Interviewer: The target is a winged helix-turn-helix transcription repressor HrcA DNA-binding domain-containing protein from an ANME-2 cluster archaeon: MNLSLTQEKILSNLIYLYNKNDRPLQASEVAKTTGLNVGTIRNHMQILKMLKMTKGITGPKGGYIPTSKAFNGYSPNNKSNLNMYLNKIKLKDVTICEIRLNPKDNSTYSGSIKIIGNMEYFSVGDTVTIQTPNNNSSMIKGIITGRDFNTNTLFSSPIEILVE

The starting design is a 72-residue minibinder: MSGLDVTITFLPLGGVLVEVSFDDDDDDDDLEKKIKFAAKFVRLVFNQYAENGLGEKIDEKDAIEYVKERLQ

Folding the sequences together gives this model.
């Protein structure tokens, strides 16, 4: 069963907010973090409730909570369809969880790439490239400036965002 | 170009979360350029997931609006 990207975004934000706040969340709170309007959140929440991914709680302290199915059906590991290359060699056992970008000038950034996989592959000065699998074009290219083994995070500057 | 942070989190089941923040002291021209850069990345990620059956493609206008709705 696959949720739509919008439903994934709503459910993942609900799980995040619930873990952070430990209480039911109102549609307006999810709207604030997703950038979607409240009506859109409510419409998708009804679908998510039918799929048993969320549960509505009535009353003044009510809102939505994720169900055990949502927690159990979602892997604790993040997943992407993006491929990582290290010095032009594709890494099969590295999953990209998060990319943070901070602009430096018009076309370059600094930032970080959080992964699941063996951090020992990477050294300062290595070039990493992130590509989409379908059109085989580079999306992000960066030079590693540091590593944090506690958070499995690669720091990079400069980072270039490549567009076709 | 300072004050714009774009965070893309890749979620279970192929979902994606994009968070955008900026400093209040950017002028309007710098902000518009930053929004367009973020929108290009958002569009690339969303359309890549749509090609794998995980959502719908978005155009540039929708990606810009998505980024604008996420600004603080």
């Amino acid at each position: 069963m696959n949720l739509s990207l919008t439903q994934e975004k709503i459910l993942s934000n609900l799980i995040y907010l619930y873990n952070k706040n430990d209480r039911p969340l109102q549609a307006s709170e999810v709207a604030k973090t997703t950038g979607l309007n409240v009506g859109t959140i409510r419409n998708h929440m009804q679908i998510l409730k039918m799929l048993k991914m969320t549960k509505g709680i009535t009353g003044p302290k009510g809102g939505y909570i994720p169900t055990s199915k949502a927690f159990n059906g979602y892997s604790p590991n993040n997943k992407s369809n993006l491929n990582m290359y290290l010095n032009k060699i594709k890494l099969k056992d590295v999953t990209i969880c998060e990319i943070r970008l901070n602009p430096k000038d018009n076309s370059t950034y600094s930032g970080s790439i959080k992964i699941i996989g063996n951090m020992e592959y990477f050294s300062v000065g290595d070039t990493v490239t992130i590509q989409t699998p379908n059109n085989n074009s580079s999306m992000i290219k960066g030079i590693i400036t540091g590593r944090d083994f506690n958070t499995n995070t690669l720091f990079s500057s400069p980072i270039e965002i490549l567009v076709e | 170009m300072s004050g714009l942070d774009v965070t893309i989190t890749f979620l279970p089941l192929g979902g994606v979360l994009v968070e955008v923040s900026f400093d209040d002291d950017d002028d309007d021209d710098d902000l518009e350029k930053k929004i367009k850069f973020a929108a290009k990345f958002v569009r690339l990620v969303f359309n890549q997931y749509a090609e794998n059956g995980l959502g719908e493609k978005i155009d540039e206008k929708d990606a810009i609006e998505y980024v604008k709705e996420r600004l603080q």

Where do they meet?

Designer: The binder's first strand pairs with a target strand, with backbone hydrogen bonds from binder V6, I8 and F10 to target L101, I99 and C97. Its first helix lies against target L101, M139 and I140 and the loop around T132. All structures and binding changes here come from a computational model, with nothing measured.

Interviewer: The first step is L4A/L11Y/P12D. What do those binder residues touch?

Designer: L4 rests on target P103, L11 on target S12, and P12 grazes target N78. Predicted affinity is about level, so the start remains the working design. In a shifted pose, Y11 meets target P76 and D12 hydrogen-bonds to target N77, but binder T9 loses its bond to target E98. Gains and losses may cancel.

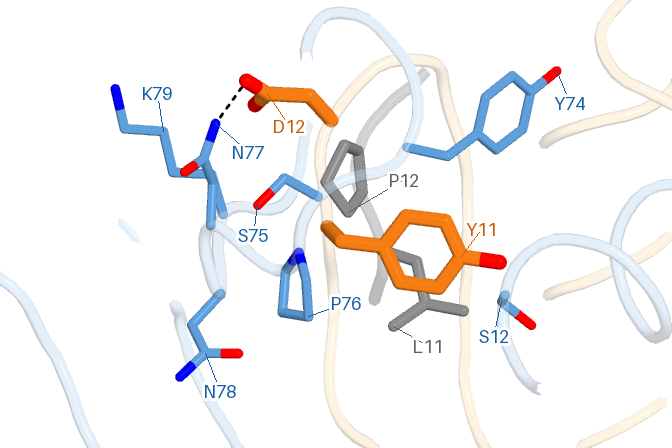
L11Y and P12D near target S12, P76 and N77, with old side chains gray, new ones orange and target residues blue. The close-ups each come from a single predicted structure, whose polar contacts are dashed; only those that persist from model to model count as bonds in the text.

Interviewer: What about Q48N?

Designer: Q48, on the first helix, lies against target T132 and P133. The variant ranks about the same and is set aside. The shorter amide keeps T132 and trades P133 for target L82, suggesting some freedom in side-chain length.

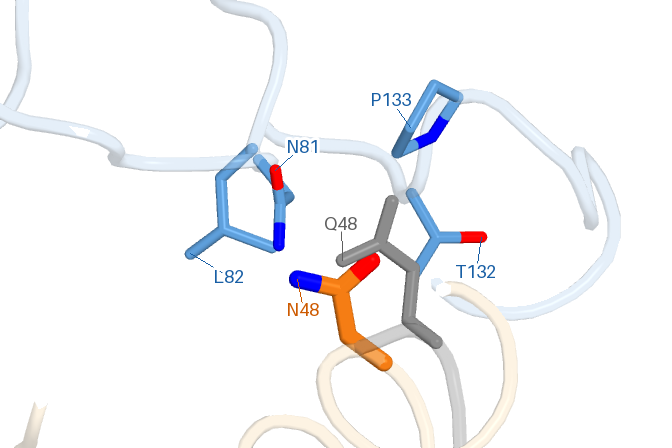
Q48N with target L82, T132 and P133.

Interviewer: And M1S/L44I/E51Y?

Designer: M1 brushes the target around P103, L44 sits on target M139, and E51 hydrogen-bonds to target N134. Computed binding hardly moves, so these are not kept. The pose shifts, S1 and I44 have no lasting contacts, and Y51 leans on N134 without the hydrogen bond. New packing between binder F37 and target Y109 may compensate.

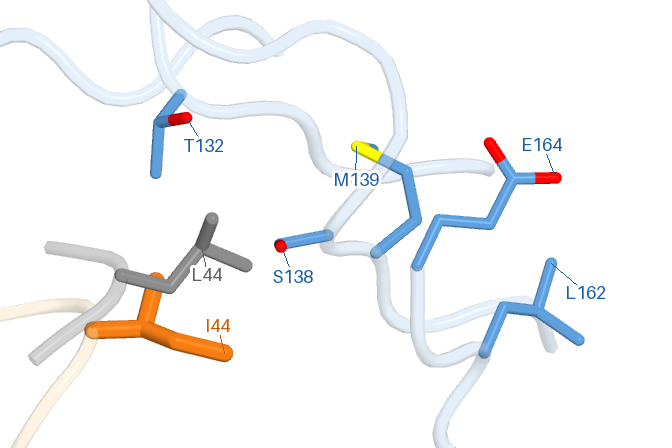
L44I with target S138, M139 and L162.

Interviewer: How does I8H/F37L/K40A fare?

Designer: I8 pairs with target I99, while F37 only skims target N106 and Y109, and K40 target V163. The variant underperforms in silico and is dropped. It has no reliable pose. A polar histidine in the pairing strand could be costly, but the mutations cannot be separated.

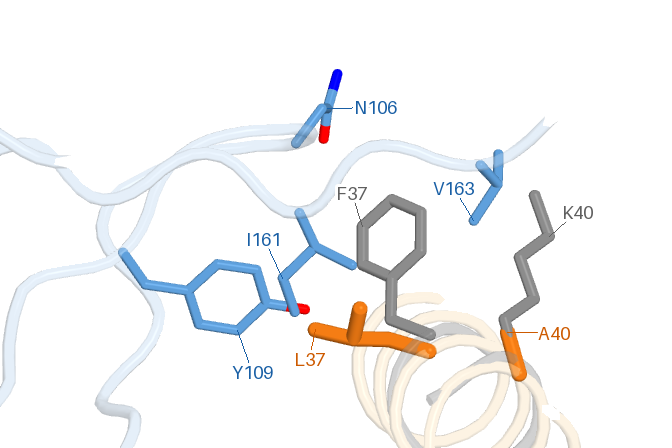
F37L and K40A laid onto the earlier pose, near target Y109, I161 and V163.

Interviewer: Next is M1Y/F10S.

Designer: M1 has only its light contacts, whereas F10's ring fits among target S80, L82, I96, C97 and I99. Predicted affinity is lower, and the working design stands. The model finds no convincing placement. Serine probably leaves that mostly nonpolar patch uncovered, though M1Y may contribute.

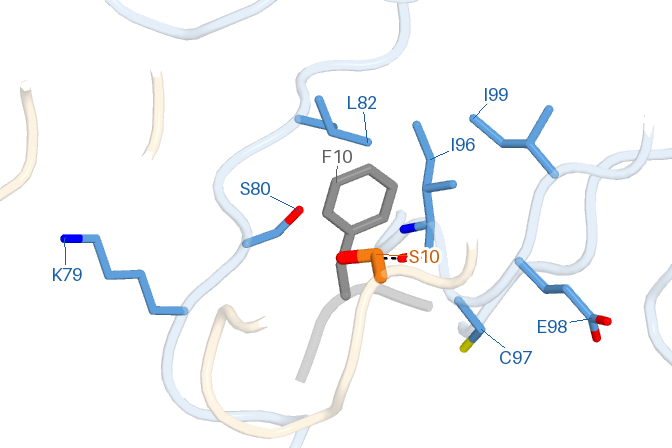
F10S with target L82, I96, C97 and I99.

Interviewer: What does F41Y do alone?

Designer: F41 presses from the first helix onto target L101, M139 and I140. The variant is predicted to bind more weakly and is discarded. No dependable pose emerges. Tyrosine adds just a hydroxyl, so I infer that this greasy surface offers it too little room or no hydrogen-bond partner.

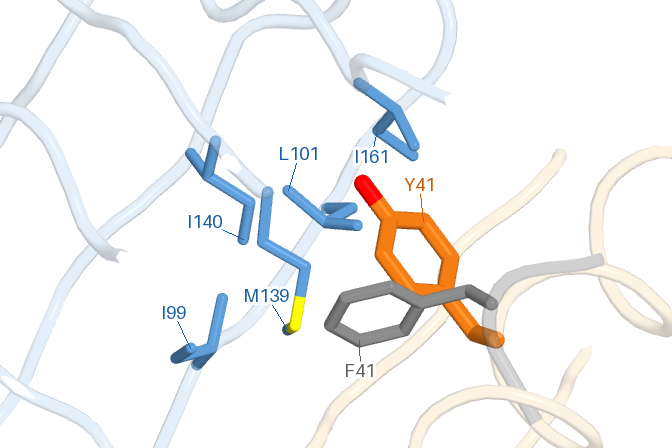
F41Y laid onto the earlier pose, with target L101, M139 and I140.

Interviewer: And two arginines, M1R/Y66R?

Designer: M1 is still near target P103, and Y66, on the second helix, packs against and hydrogen-bonds to target K9. Computed binding goes down, so neither stays. The placement is uncertain, but exchanging a lysine's partner for another positive charge could cause repulsion.

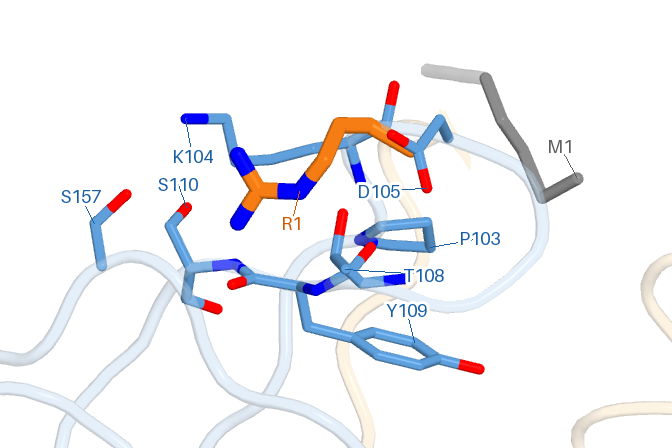
M1R laid onto the earlier pose, near target P103, K104 and D105.

Interviewer: What happens with M1S/K34Q?

Designer: M1 has those same faint contacts, and K34, on the first helix, has no stable partner. Predicted affinity is much higher, and this becomes the working design. S1 makes no lasting contact, but Q34 packs against target P103. The pose shifts, with binder L11 reaching target T33 and binder P12 meeting target S12 and N13. A neutral amide may sit beside proline more easily than a charged lysine. M1S gave no gain in its earlier combination, which points toward K34Q without isolating it.

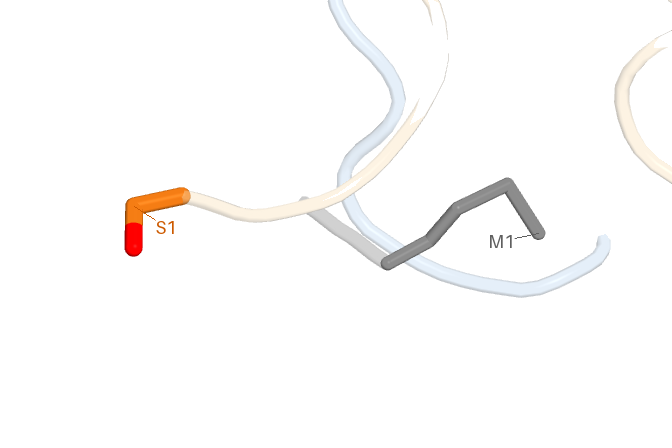
M1S, with the old binder laid onto the new pose and no target residue close enough to draw.

Interviewer: How does F41Y behave on this background?

Designer: F41 now contacts target I99 and I161 as well as L101, M139 and I140. The variant ranks far lower and is rejected. Again there is no trustworthy pose, which strengthens the inference that a hydroxyl is ill suited to this hydrophobic cluster.

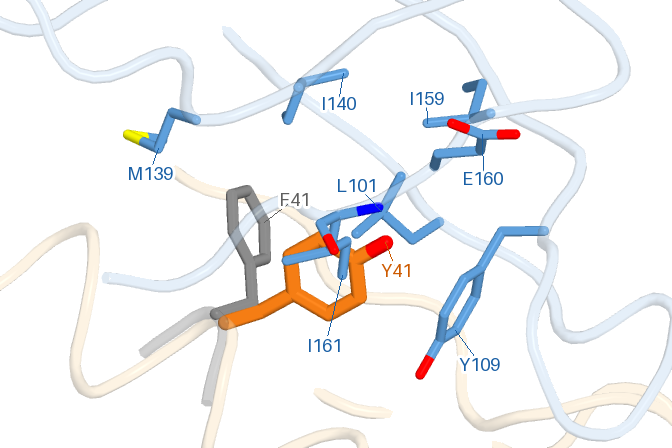
F41Y laid onto the earlier pose, with target L101, I140 and I161.

Interviewer: Then V16N/F41I/E51Q?

Designer: V16, on the second strand, shares a backbone hydrogen bond with target T33, F41 occupies that cluster, and E51 just grazes target N135. Computed binding goes down sharply, so the working design holds. No pose is credible. Isoleucine branches close to the backbone and may fit poorly, or asparagine may weaken the strand.

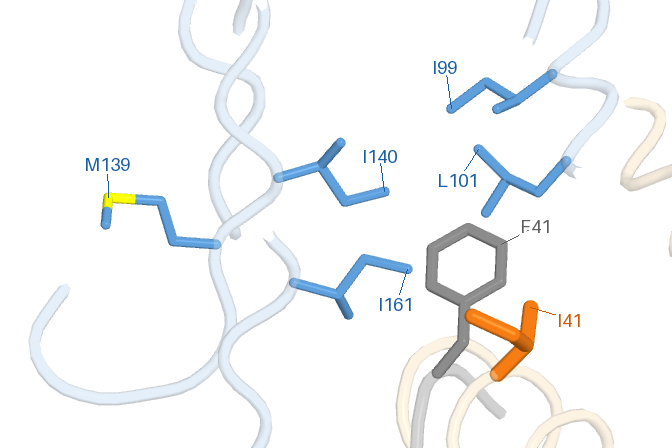
F41I with target I99, L101, M139, I140 and I161.

Interviewer: What about L13D/F41L/Q48A?

Designer: L13, in a loop, rests on target E8 and K9, F41 is in the same cluster, and Q48 lies on target T132. This variant outperforms in silico and becomes the working design. D13 has no steady partner, L41 covers target I99, L101 and I140, and A48 keeps T132. As the pose shifts, binder V6 gains packing on target L101, T9 on target Y16, and Q34 on target Y109. That reseating may explain the gain, but no single mutation can claim it.

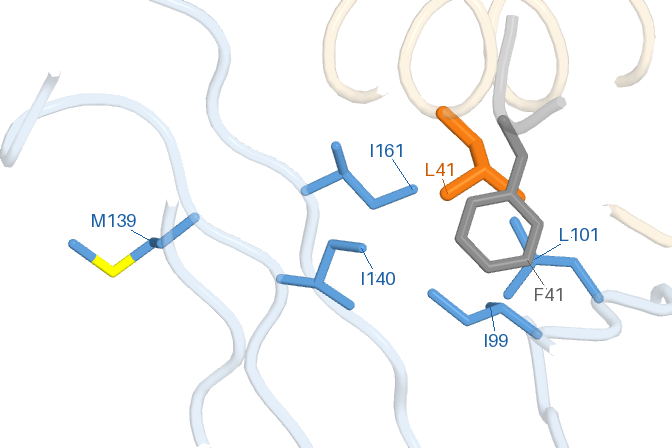
F41L with target I99, L101 and I140.

Interviewer: And S1I/I8Y/F10S?

Designer: S1 is barely in reach of target P103, I8 pairs with target I99, and F10 covers the patch around target L82 and I96. The variant is predicted to bind far more weakly and is dropped. I1 adds contacts with target P103 to D105, and Y8 with target L82, E98 and I99. S10 keeps its backbone bond but touches only target C97. Both variants carrying F10S decline, suggesting that pairing cannot replace the ring, though the mutation never appears alone.

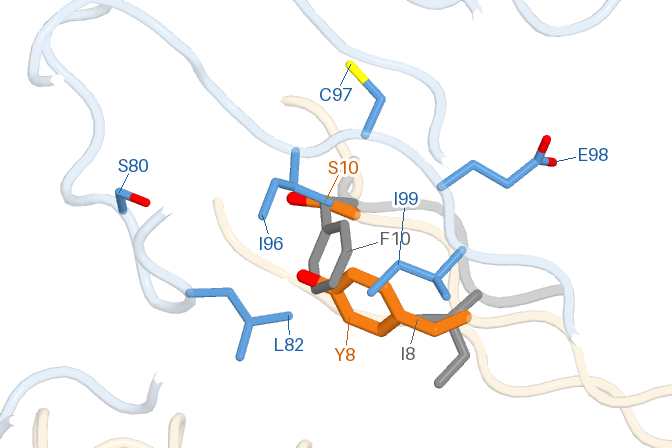
F10S and I8Y with target L82, I96, C97 and I99.

Interviewer: What does D5T change?

Designer: D5, on the first strand, currently forms a salt bridge with target R100. Predicted affinity is higher, so T5 joins the working design. It packs against target R100 and N102. Threonine favors strands, and an exposed salt bridge often earns little because water competes for both charges, which could make this trade worthwhile.

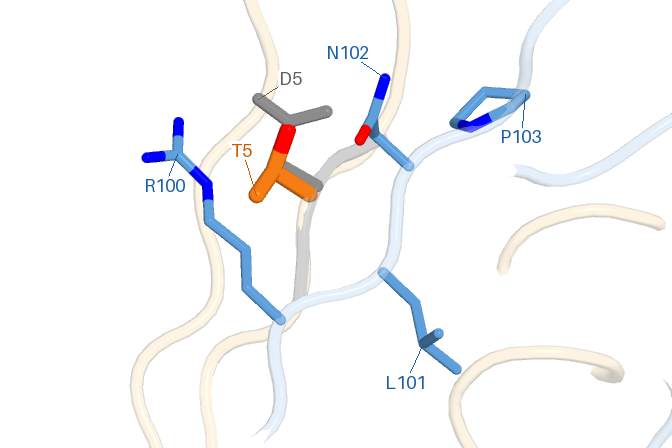
D5T with target R100 and N102.

Interviewer: Next, V6A/L54R.

Designer: V6 both pairs with and packs on target L101, while L54, in a loop, skims target N81. The ranking is essentially unchanged, and neither is adopted. A6 keeps the backbone bond but loses the packing, R54 finds no regular partner, and binder D30 gains a hydrogen bond to target N106. At position 6 the backbone may matter more than the side chain.

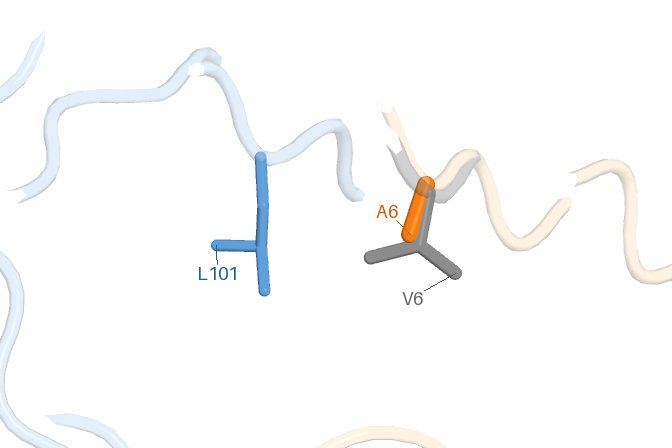
V6A with target L101.

Interviewer: And L44H?

Designer: L44 now lies across target S138, M139, I140 and V163. The variant underperforms in silico by a wide margin, so leucine stays. H44 hydrogen-bonds to the backbone of target M139 and L162, but the pose shifts and binder V6 and Q34 lose packing. Since a variant with I44 held level earlier despite losing contact there, the cost probably comes from accommodating a polar ring, beyond simply removing leucine.

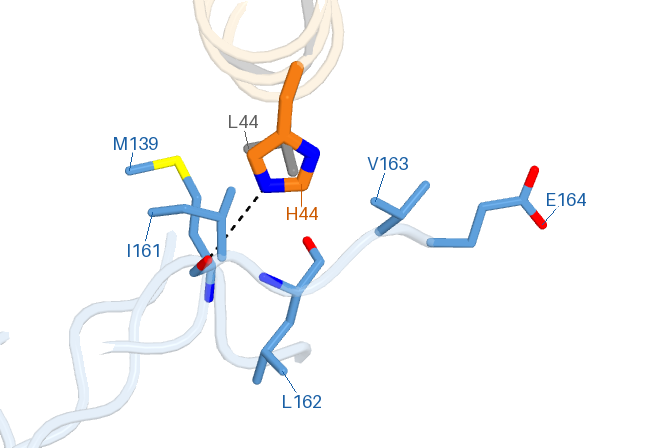
L44H, with the old binder laid onto the new pose, near target M139, I161 and L162.

Interviewer: What about D23S/L41F/L54R?

Designer: D23 is a loop residue with no stable target contact, L41 covers target I99, L101 and I140, and L54 skims target N81. Computed binding stays about the same, as does the working design. S23 and R54 make no lasting contacts, while F41 adds target I161 and binder V6 loses its packing. Phenylalanine and leucine both seem acceptable at 41.

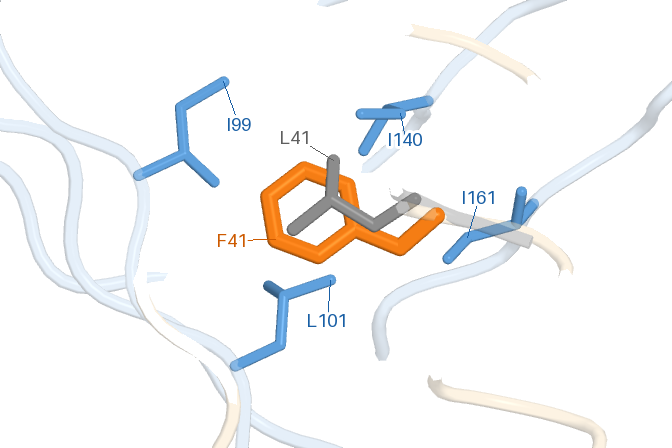
L41F with target I99, L101, I140 and I161.

Interviewer: Which design comes out best overall?

Designer: The one carrying M1S/D5T/L13D/K34Q/F41L/Q48A, which ranks far higher than the start and has a confidently predicted interface: SSGLTVTITFLPDGGVLVEVSFDDDDDDDDLEKQIKFAAKLVRLVFNAYAENGLGEKIDEKDAIEYVKERLQ

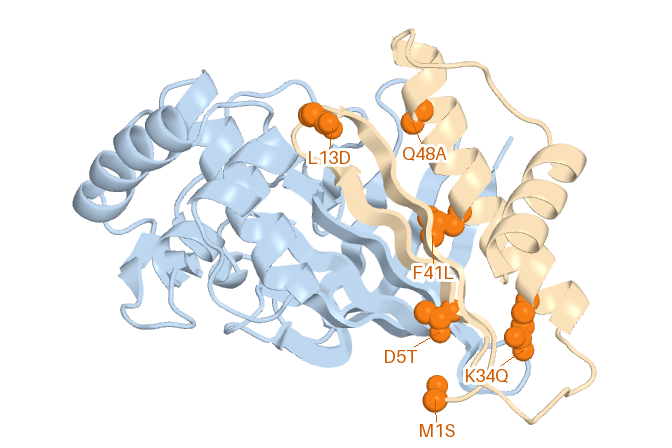
The final complex, with the target pale blue, the binder pale orange and side chains that differ from the start as orange spheres.

Interviewer: So what does this target want from a binder?

Designer: The predictions favor backbone pairing from binder positions 6, 8 and 10 to target L101, I99 and C97, with nonpolar packing alongside. That means a large hydrophobic residue such as F10 over target L82 and I96, leucine or phenylalanine at 41 against target I99, L101 and I140, and leucine at 44 over target M139 and V163. In the final model, binder F37 extends that packing to target Y109, I159 and I161.

At the edges, they favor threonine over aspartate at 5 and, less certainly, glutamine at 34 beside target P103. Position 48 accepts smaller side chains. They disfavor tyrosine at 41 and histidine at 44 and, judging only from combined mutations, serine at 10 and replacing I8 with histidine or tyrosine. Extra hydrogen bonds do not appear to repay disturbing the hydrophobic center.